# Mutating a nanobody against a hypoxanthine phosphoribosyltransferase

The starting design was a nanobody (VHH) modelled with its three CDR loops across a helix and neighbouring strand and loop segments of hypoxanthine phosphoribosyltransferase from candidate division WS6 bacterium 34_10. All structures and changes in binding described here were computed rather than measured.

Target sequence: MIENNSENEAVYEVLLTEDQISERICELGDEIIEDYKDSDKELILVGILNGAYMFTSDLSKRLEPLSPYVDFIGFSSYPEGEKPNQLPELRLDTKLNIDGKNVIIVEDIVDTGHSIHEAKELLSRKNPNSIKVCSLLSKPSRREIEVEIDYLGFEIPNYWVVGFGLDEDEQFRFNEKIYRKIVR

Starting nanobody: QVQLVETGGGLVQAGGSLRLSCAASGSTSSLLTVGWFRQAPGKEREFVATIYVVLGTTYYADSVKGRFTISRDNGKNMVYLQMHSLKPEDTAIYYCAAAYAYTREDSSKYNYWGQGTQVTVSS

This is the structural model for those sequences.
Amino acid sequence: MIENNSENEAVYEVLLTEDQISERICELGDEIIEDYKDSDKELILVGILNGAYMFTSDLSKRLEPLSPYVDFIGFSSYPEGEKPNQLPELRLDTKLNIDGKNVIIVEDIVDTGHSIHEAKELLSRKNPNSIKVCSLLSKPSRREIEVEIDYLGFEIPNYWVVGFGLDEDEQFRFNEKIYRKIVR
Amino acid sequence: QVQLVETGGGLVQAGGSLRLSCAASGSTSSLLTVGWFRQAPGKEREFVATIYVVLGTTYYADSVKGRFTISRDNGKNMVYLQMHSLKPEDTAIYYCAAAYAYTREDSSKYNYWGQGTQVTVSS
Repeated sequence: MIENNSENEAVYEVLLTEDQISERICELGDEIIEDYKDSDKELILVGILNGAYMFTSDLSKRLEPLSPYVDFIGFSSYPEGEKPNQLPELRLDTKLNIDGKNVIIVEDIVDTGHSIHEAKELLSRKNPNSIKVCSLLSKPSRREIEVEIDYLGFEIPNYWVVGFGLDEDEQFRFNEKIYRKIVR
Repeated sequence: QVQLVETGGGLVQAGGSLRLSCAASGSTSSLLTVGWFRQAPGKEREFVATIYVVLGTTYYADSVKGRFTISRDNGKNMVYLQMHSLKPEDTAIYYCAAAYAYTREDSSKYNYWGQGTQVTVSS
């Protein structure tokens, strides 16, 4: 008798604990404070919605000695087979004027590099004093274009990850840990 | 912010055993990977073993598989390399290394390195 039950039941295992994430954010914050403590320019964190909302929140708290401003950008893609990828629609632009200010783009994960590239292009047109990139995760095996990550939390293999802002179908963002999804 | 110190090296006869220890200090809770590498005189540094500290997964170079075991204590403060059935070819300086990456043999991914401990296997 042939078993015809083939289930792709997902199993989630802890990849990064909440303590590991918290300590790493503190270390990244310390590096950023050291780099910017003597600057006479204002610092703005620009989080990439939705995924980086949690990382941006926690990082900004560590950066209290720098009194950073916090802003966000967000893009949409065209659903349902319309002209995807021709020109992504900017759903949320920065609220604050970044001209002459120091900008750190805050991202949850860099995989292909395209989202960081697009964000840098958008923000560069606003004449900031500087732009640097802080990312919690990097998947370098997924890279399609070169990007510089000035402050990197962790490097991971090509795993499907959820939690701490990272989602699967908008779920799991609230989790304090980052999990690896394993499909059986 | 992390310092690694290896201990346990020394002189041992072929067929003998040694246990190397790697003590990590500083901001260690965010590290993902600890590895052992070795370098014999006049040769390039080579991979020996890796452990993922959260996942517990281990990897070994083919030359040591079945003879060496990498492990860590329950307190997560120490990583060990238990070496059995030692051969003269195992003579090298052994280095502990740690990373914020899940990685294996790629030494360029390791952020911190110890000073090394000498292992000498006499015939």

Numbering runs sequentially along each chain, without an antibody scheme. CDR1 lay against target helix residues Q20, E23, R24 and E27 and reached the target's hydrophobic L16 and F154. CDR2 touched target E13. CDR3 ran alongside target E155, which formed backbone hydrogen bonds with binder Y100 and Y102 and a salt bridge with binder K109.

Each candidate was made by mutating the running best, initially this design.

## Around the three loops

The first candidate combined S to I at position 30, V to L at position 54 and Y to K at position 100. S30 had touched target E23, R24 and F154 and hydrogen-bonded to E27, V54 had grazed the target, and Y100 had engaged target R24 and E155. Predicted binding was far weaker. No reliable pose emerged, and no single mutation could be blamed.

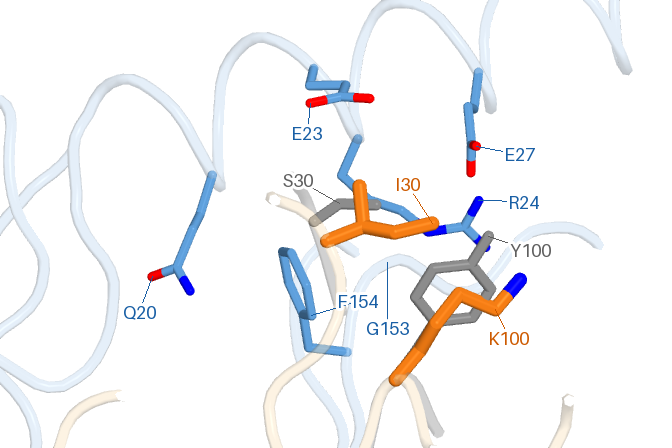
S to I at position 30 and Y to K at position 100 near target E23, R24, E27 and F154, with old side chains gray, new ones orange and target residues blue. In every panel, a dashed line is a polar contact in that particular model; the text follows the consensus of the predictions, so the two can differ.

Next came V to L at position 54 alone, where valine had only brushed target V14, L15 and Q20. This candidate was predicted to bind more tightly and became the running best. Leucine rested against target T17, and its longer reach probably outweighed the loss of a backbone hydrogen bond from binder L31 to target Q20.

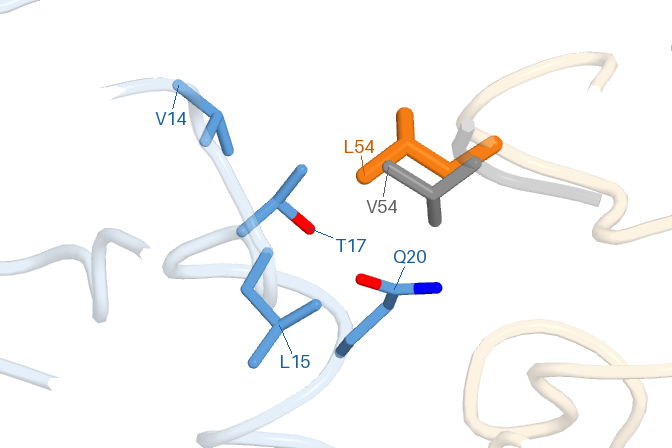
V to L at position 54, beside target V14, L15, T17 and Q20.

R to E at position 104 changed a CDR3 residue with no lasting target contact. Predicted binding tightened, and the mutation was kept. Glutamate made no steady contact either, although binder L54 now also met target V14. The contacts do not clearly explain the gain.

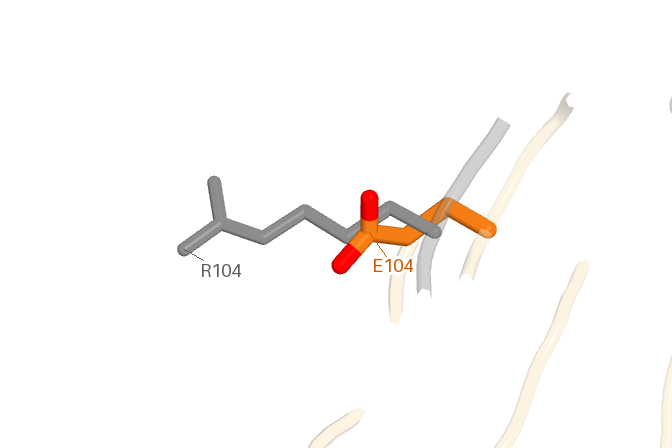
R to E at position 104, with no target residue near enough to draw.

## The helix and the adjoining strand

S to L at position 29 replaced a serine that skimmed target D19, Q20 and E23. The candidate was predicted to bind more weakly and was dropped. Leucine lay against target D19 and Q20, with backbone hydrogen bonds to Q20 and E23, but binder S30 lost its packing against target E23. The new contacts may have come at a neighbour's expense.

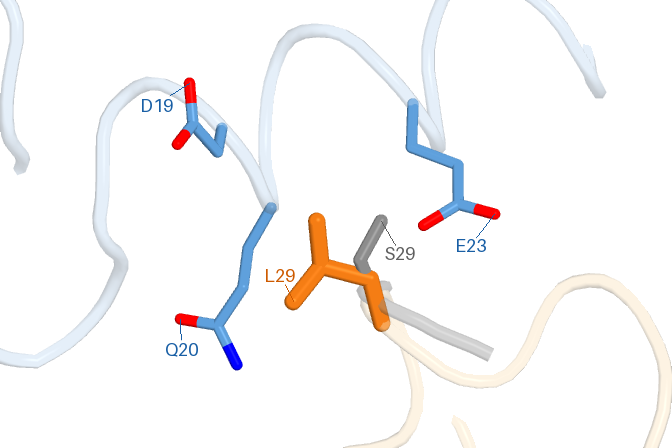
S to L at position 29, beside target D19, Q20 and E23.

Another candidate joined S to I at position 27, S to R at position 30 and L to F at position 54. The serines had hydrogen-bonded to target E23 and E27 respectively, and the leucine had touched target V14 and T17. Binding was predicted to be much weaker. The nanobody could not be placed with confidence, perhaps because two bulky replacements crowded the helix.

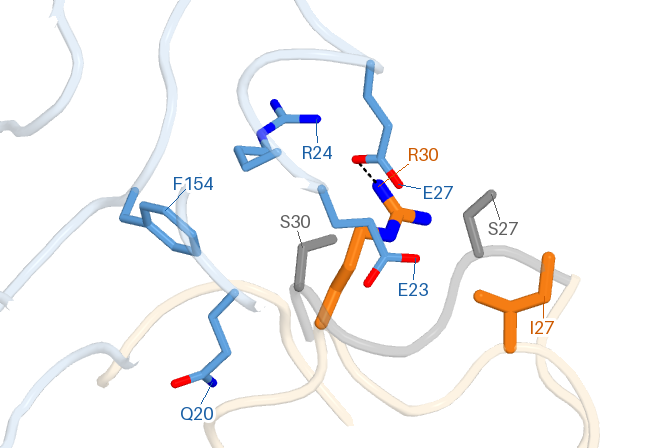
S to I at position 27 and S to R at position 30, near target E23, R24, E27 and F154.

L to V at position 54 shortened the side chain lying against target V14 and T17. Predicted binding weakened, so leucine stayed. Valine scarcely reached the target. Although binder L31 regained its bond to target Q20 and binder Y100 met target F154, the result again suggested that reach mattered here.

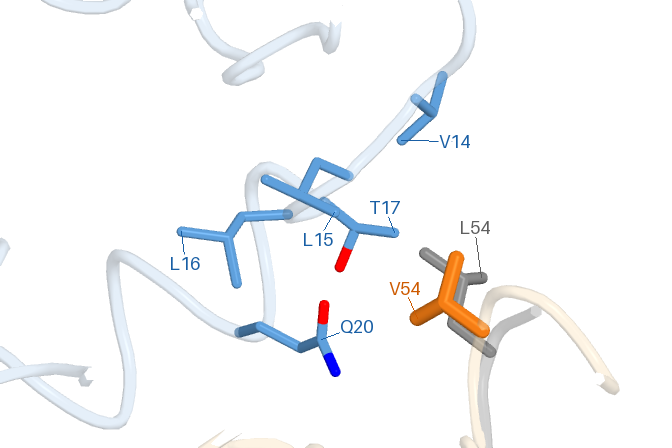
L to V at position 54, beside target V14, L15, T17 and Q20.

L to I at position 32 altered the residue covering target L16 and F154. Predicted binding was about the same, and the mutation was not kept. Isoleucine held both contacts while binder Y100 gained one with target F154, so this hydrophobic patch seemed to accept either shape.

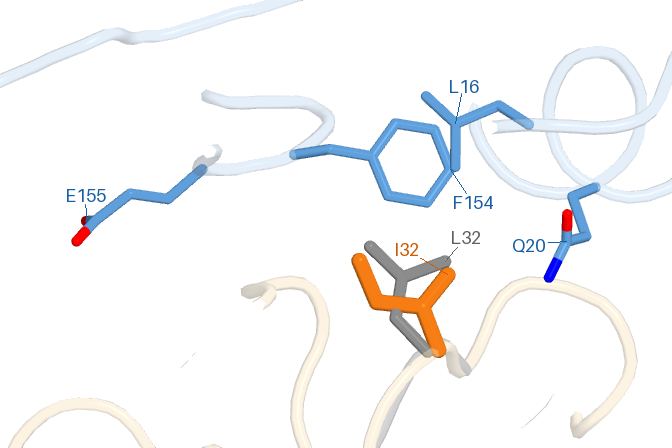
L to I at position 32, beside target L16 and F154.

## CDR3 and CDR2

E to D at position 105 shortened an acidic residue that had no regular partner on the target. Computed binding hardly moved, and the running best stood. Aspartate also lacked a partner, which probably explains the indifference.

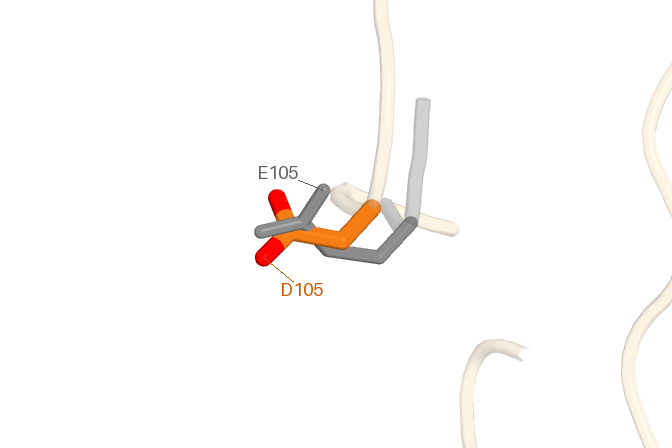
E to D at position 105, with no target residue close enough to show.

Y to D at position 100 replaced a residue that leaned on target R24, hydrogen-bonded to E27 and paired with the E155 backbone. The candidate was predicted to bind far more weakly. It had no dependable pose. Losing the ring and putting a negative charge near target E27 were both plausible costs.

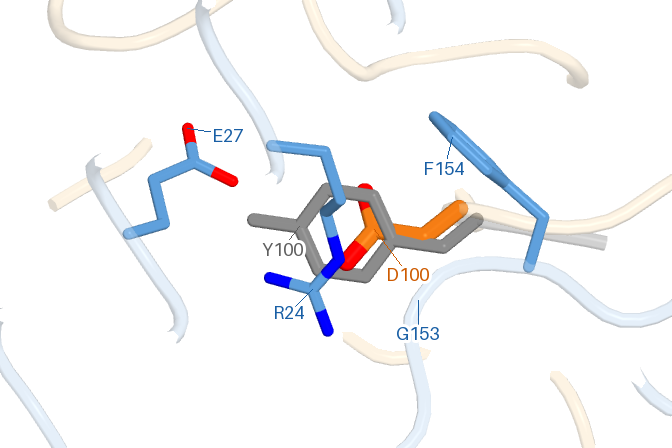
Y to D at position 100, laid onto the earlier design's pose near target R24, E27 and F154.

L to F at position 54 offered a ring where leucine touched target V14 and T17. The prediction was essentially unchanged, and leucine remained. Phenylalanine met the same residues, suggesting that extra bulk added little once they were within reach.

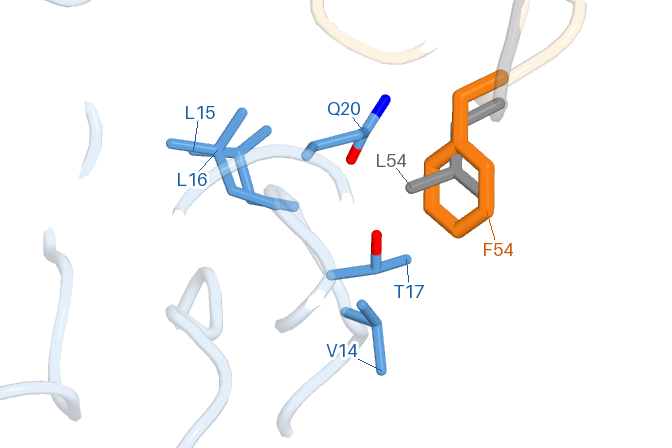
L to F at position 54, beside target V14, L15 and T17.

## CDR1 and the hydrophobic patch

S to R at position 29 put a positive charge where serine lightly touched target D19, Q20 and E23. Predicted binding stayed level, so serine remained. Arginine lay against target E23 and formed a salt bridge with it, a gain possibly offset by the cost of desolvating and ordering a flexible side chain.

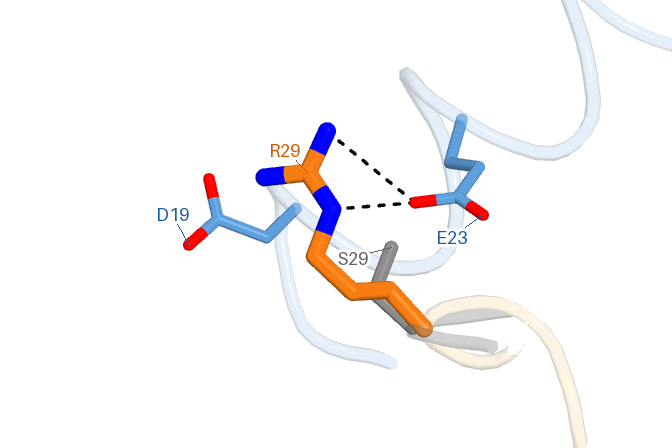
S to R at position 29, beside target D19 and E23.

L to N at position 32 made the residue over target L16 and F154 polar. This candidate was predicted to bind more weakly. Asparagine traded both contacts for a hydrogen bond to target Q20, and binder Y100 lost its backbone bond to target E155. Hydrophobic packing here may therefore also have steadied CDR3.

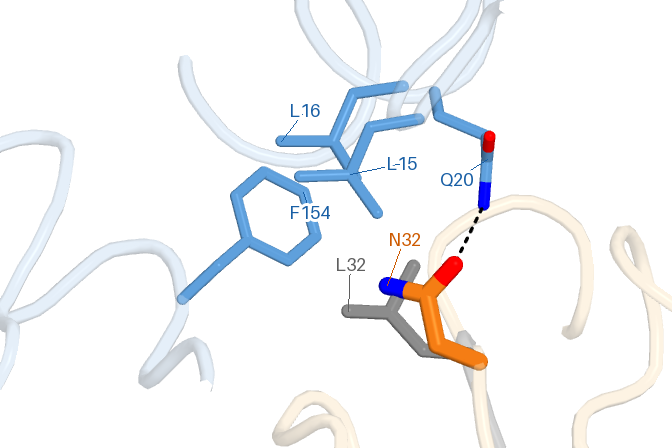
L to N at position 32, beside target L16, Q20 and F154.

The next candidate combined S to L at position 29, L to I at position 32 and Y to F at position 110. S29 had skimmed the helix, L32 had covered target L16 and F154, and Y110 had made no persistent contact. Tighter binding was predicted, and all three mutations entered the running best.

L29 now touched target D19, Q20 and E23, with a backbone hydrogen bond to E23. Binder I32 kept the hydrophobic contacts, F110 made no steady ones, and Y100 lost its hydrogen bond to target E27. Separately, the first mutation had been unfavourable and the second neutral, while the third was never tried alone. The credit belongs to the combination, for reasons the contacts leave unclear.

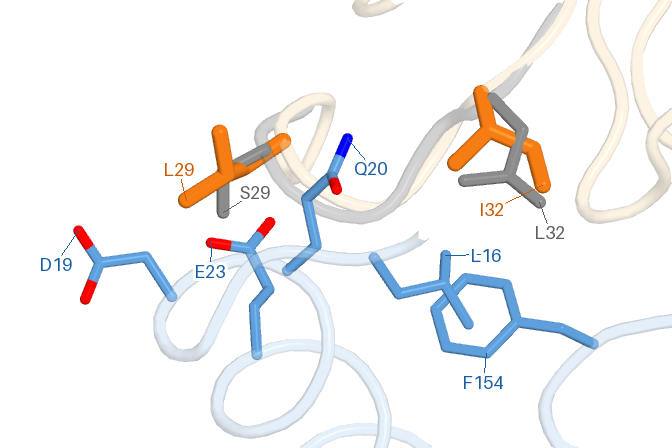
S to L at position 29 and L to I at position 32, near target L16, D19, Q20, E23 and F154.

## CDR3 along target E155

Y to K at position 102 replaced a residue that rested on target L15 and P157 and hydrogen-bonded to the backbones of target L15 and E155. Predicted binding fell sharply. No trustworthy pose was found, and lysine presumably could not supply both the ring's flat surface and its hydroxyl.

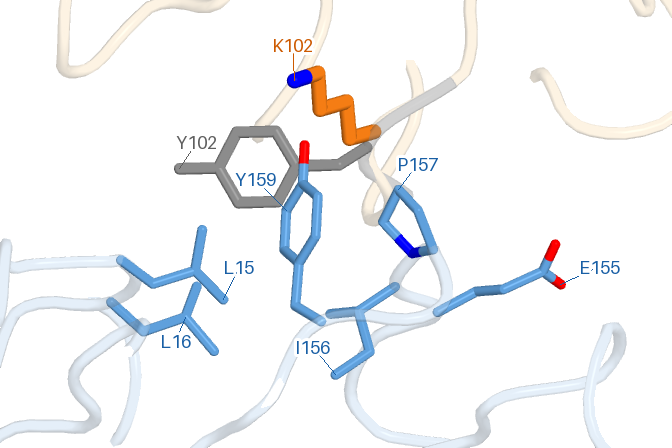
Y to K at position 102, laid onto the earlier design's pose near target L15, E155 and P157.

A to R at position 101 enlarged a residue sitting against target E155. Despite the complementary charge, the candidate was predicted to bind far more weakly. Its placement was uncertain, but arginine may have been too large to let its neighbours pair with the target backbone.

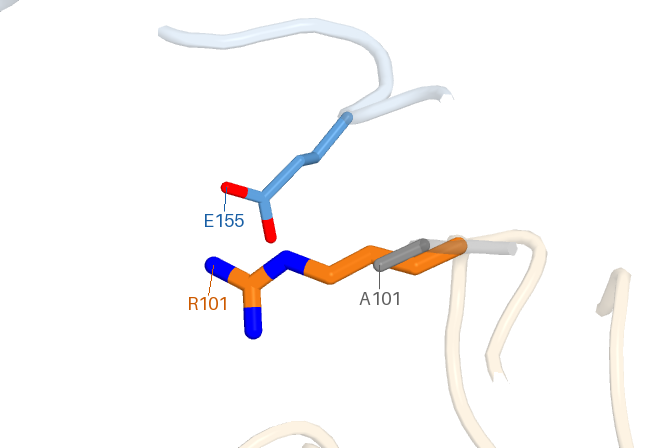
A to R at position 101, beside target E155.

## Across the helix and strand

L to I at position 29, I to M at position 32 and L to P at position 55 came together. L29 had lain along the helix, I32 had covered target L16 and F154, and L55 had grazed target E13, V14 and L15. Much weaker binding was predicted. There was no convincing pose to inspect. Proline might have distorted CDR2, though either CDR1 mutation could also have contributed.

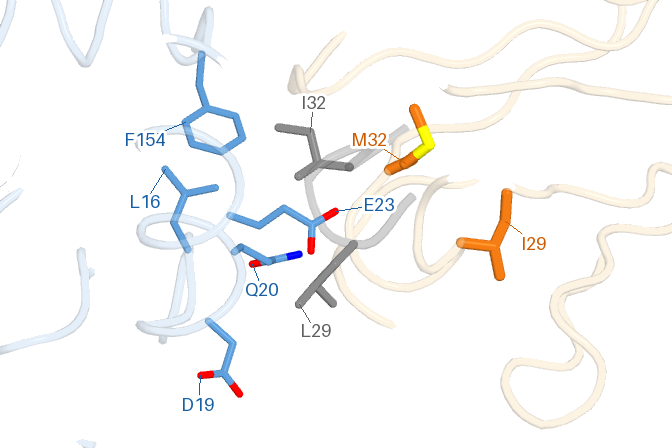
L to I at position 29 and I to M at position 32, laid onto the earlier design's pose near target L16, Q20, E23 and F154.

S to A at position 30 changed a residue that touched target R24 and F154 and hydrogen-bonded to E27. Predicted binding was much the same, and serine stayed. Alanine lost that bond but touched target E23, R24 and F154. Binder Y100 regained its bond to target E27, while binder L29 lost its packing against target Q20. Small size may have mattered more than the hydroxyl.

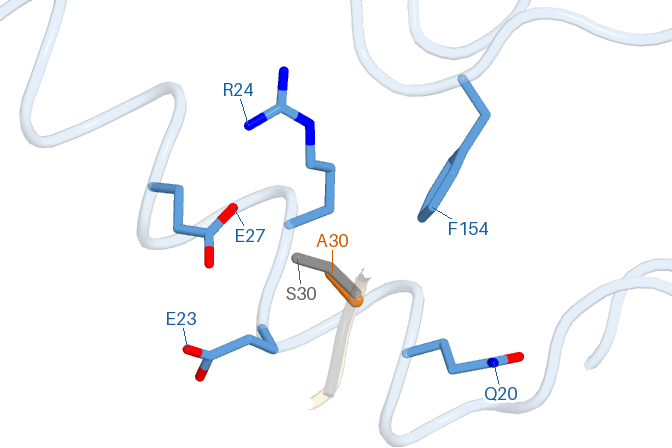
S to A at position 30, beside target E23, R24, E27 and F154.

A further candidate carried L to I at position 29, L to Y at position 54 and Y to Q at position 102. L29 had contacted the helix, L54 had touched target V14, L15 and T17, and Y102 had spanned target L15, E155 and P157. It was predicted to bind far more weakly. Its pose was unresolved. Losing the tyrosine was a plausible cause, given the lysine result, but was not isolated.

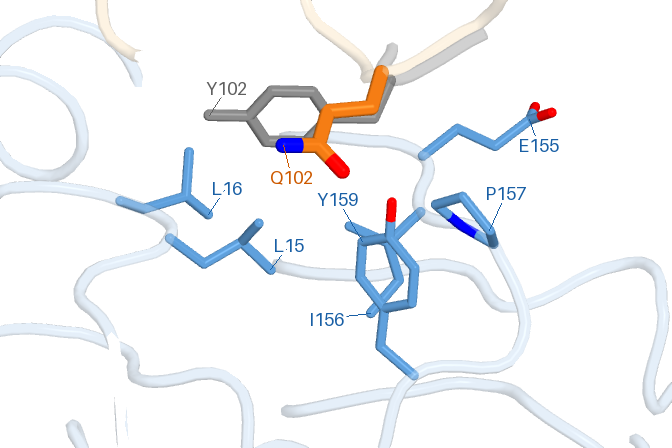
Y to Q at position 102, laid onto the earlier design's pose near target L15, E155 and P157.

## The whole interface

The overall best carried S to L at position 29, L to I at position 32, V to L at position 54, R to E at position 104 and Y to F at position 110. It had a confidently modelled interface and was predicted to bind far more tightly than the starting design.

Final nanobody: QVQLVETGGGLVQAGGSLRLSCAASGSTLSLITVGWFRQAPGKEREFVATIYVLLGTTYYADSVKGRFTISRDNGKNMVYLQMHSLKPEDTAIYYCAAAYAYTEEDSSKFNYWGQGTQVTVSS

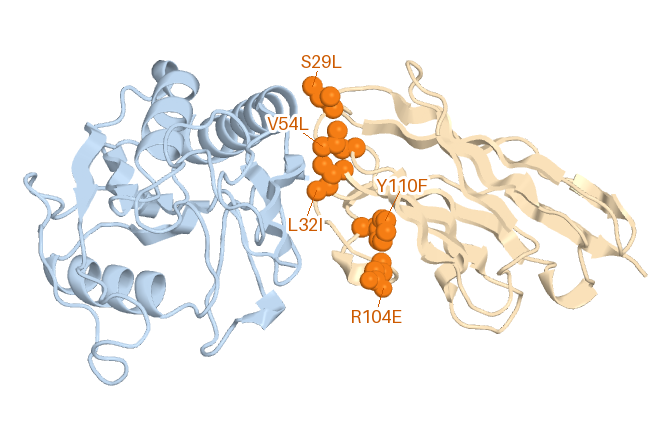
The final complex, with the target pale blue, the binder pale orange and side chains that differ from the start as orange spheres.

The predictions favour a CDR3 that pairs with the backbone of target E155, with tyrosines at binder positions 100 and 102 flanking a small alanine. Binder K109 added a salt bridge to E155, though its importance was never tested.

Elsewhere on the binder, they favour leucine or isoleucine at position 32 over target L16 and F154, serine or alanine at position 30, and leucine or phenylalanine at position 54 to reach target V14 and T17. Glutamate was preferred to arginine at position 104 despite making no steady contact. Leucine at position 29 was favoured only alongside binder I32 and F110.

They argue against charged replacements at positions 100 to 102, a polar residue such as asparagine at position 32, and shortening position 54 to valine. An added salt bridge or hydrogen bond was not in itself enough to tighten predicted binding.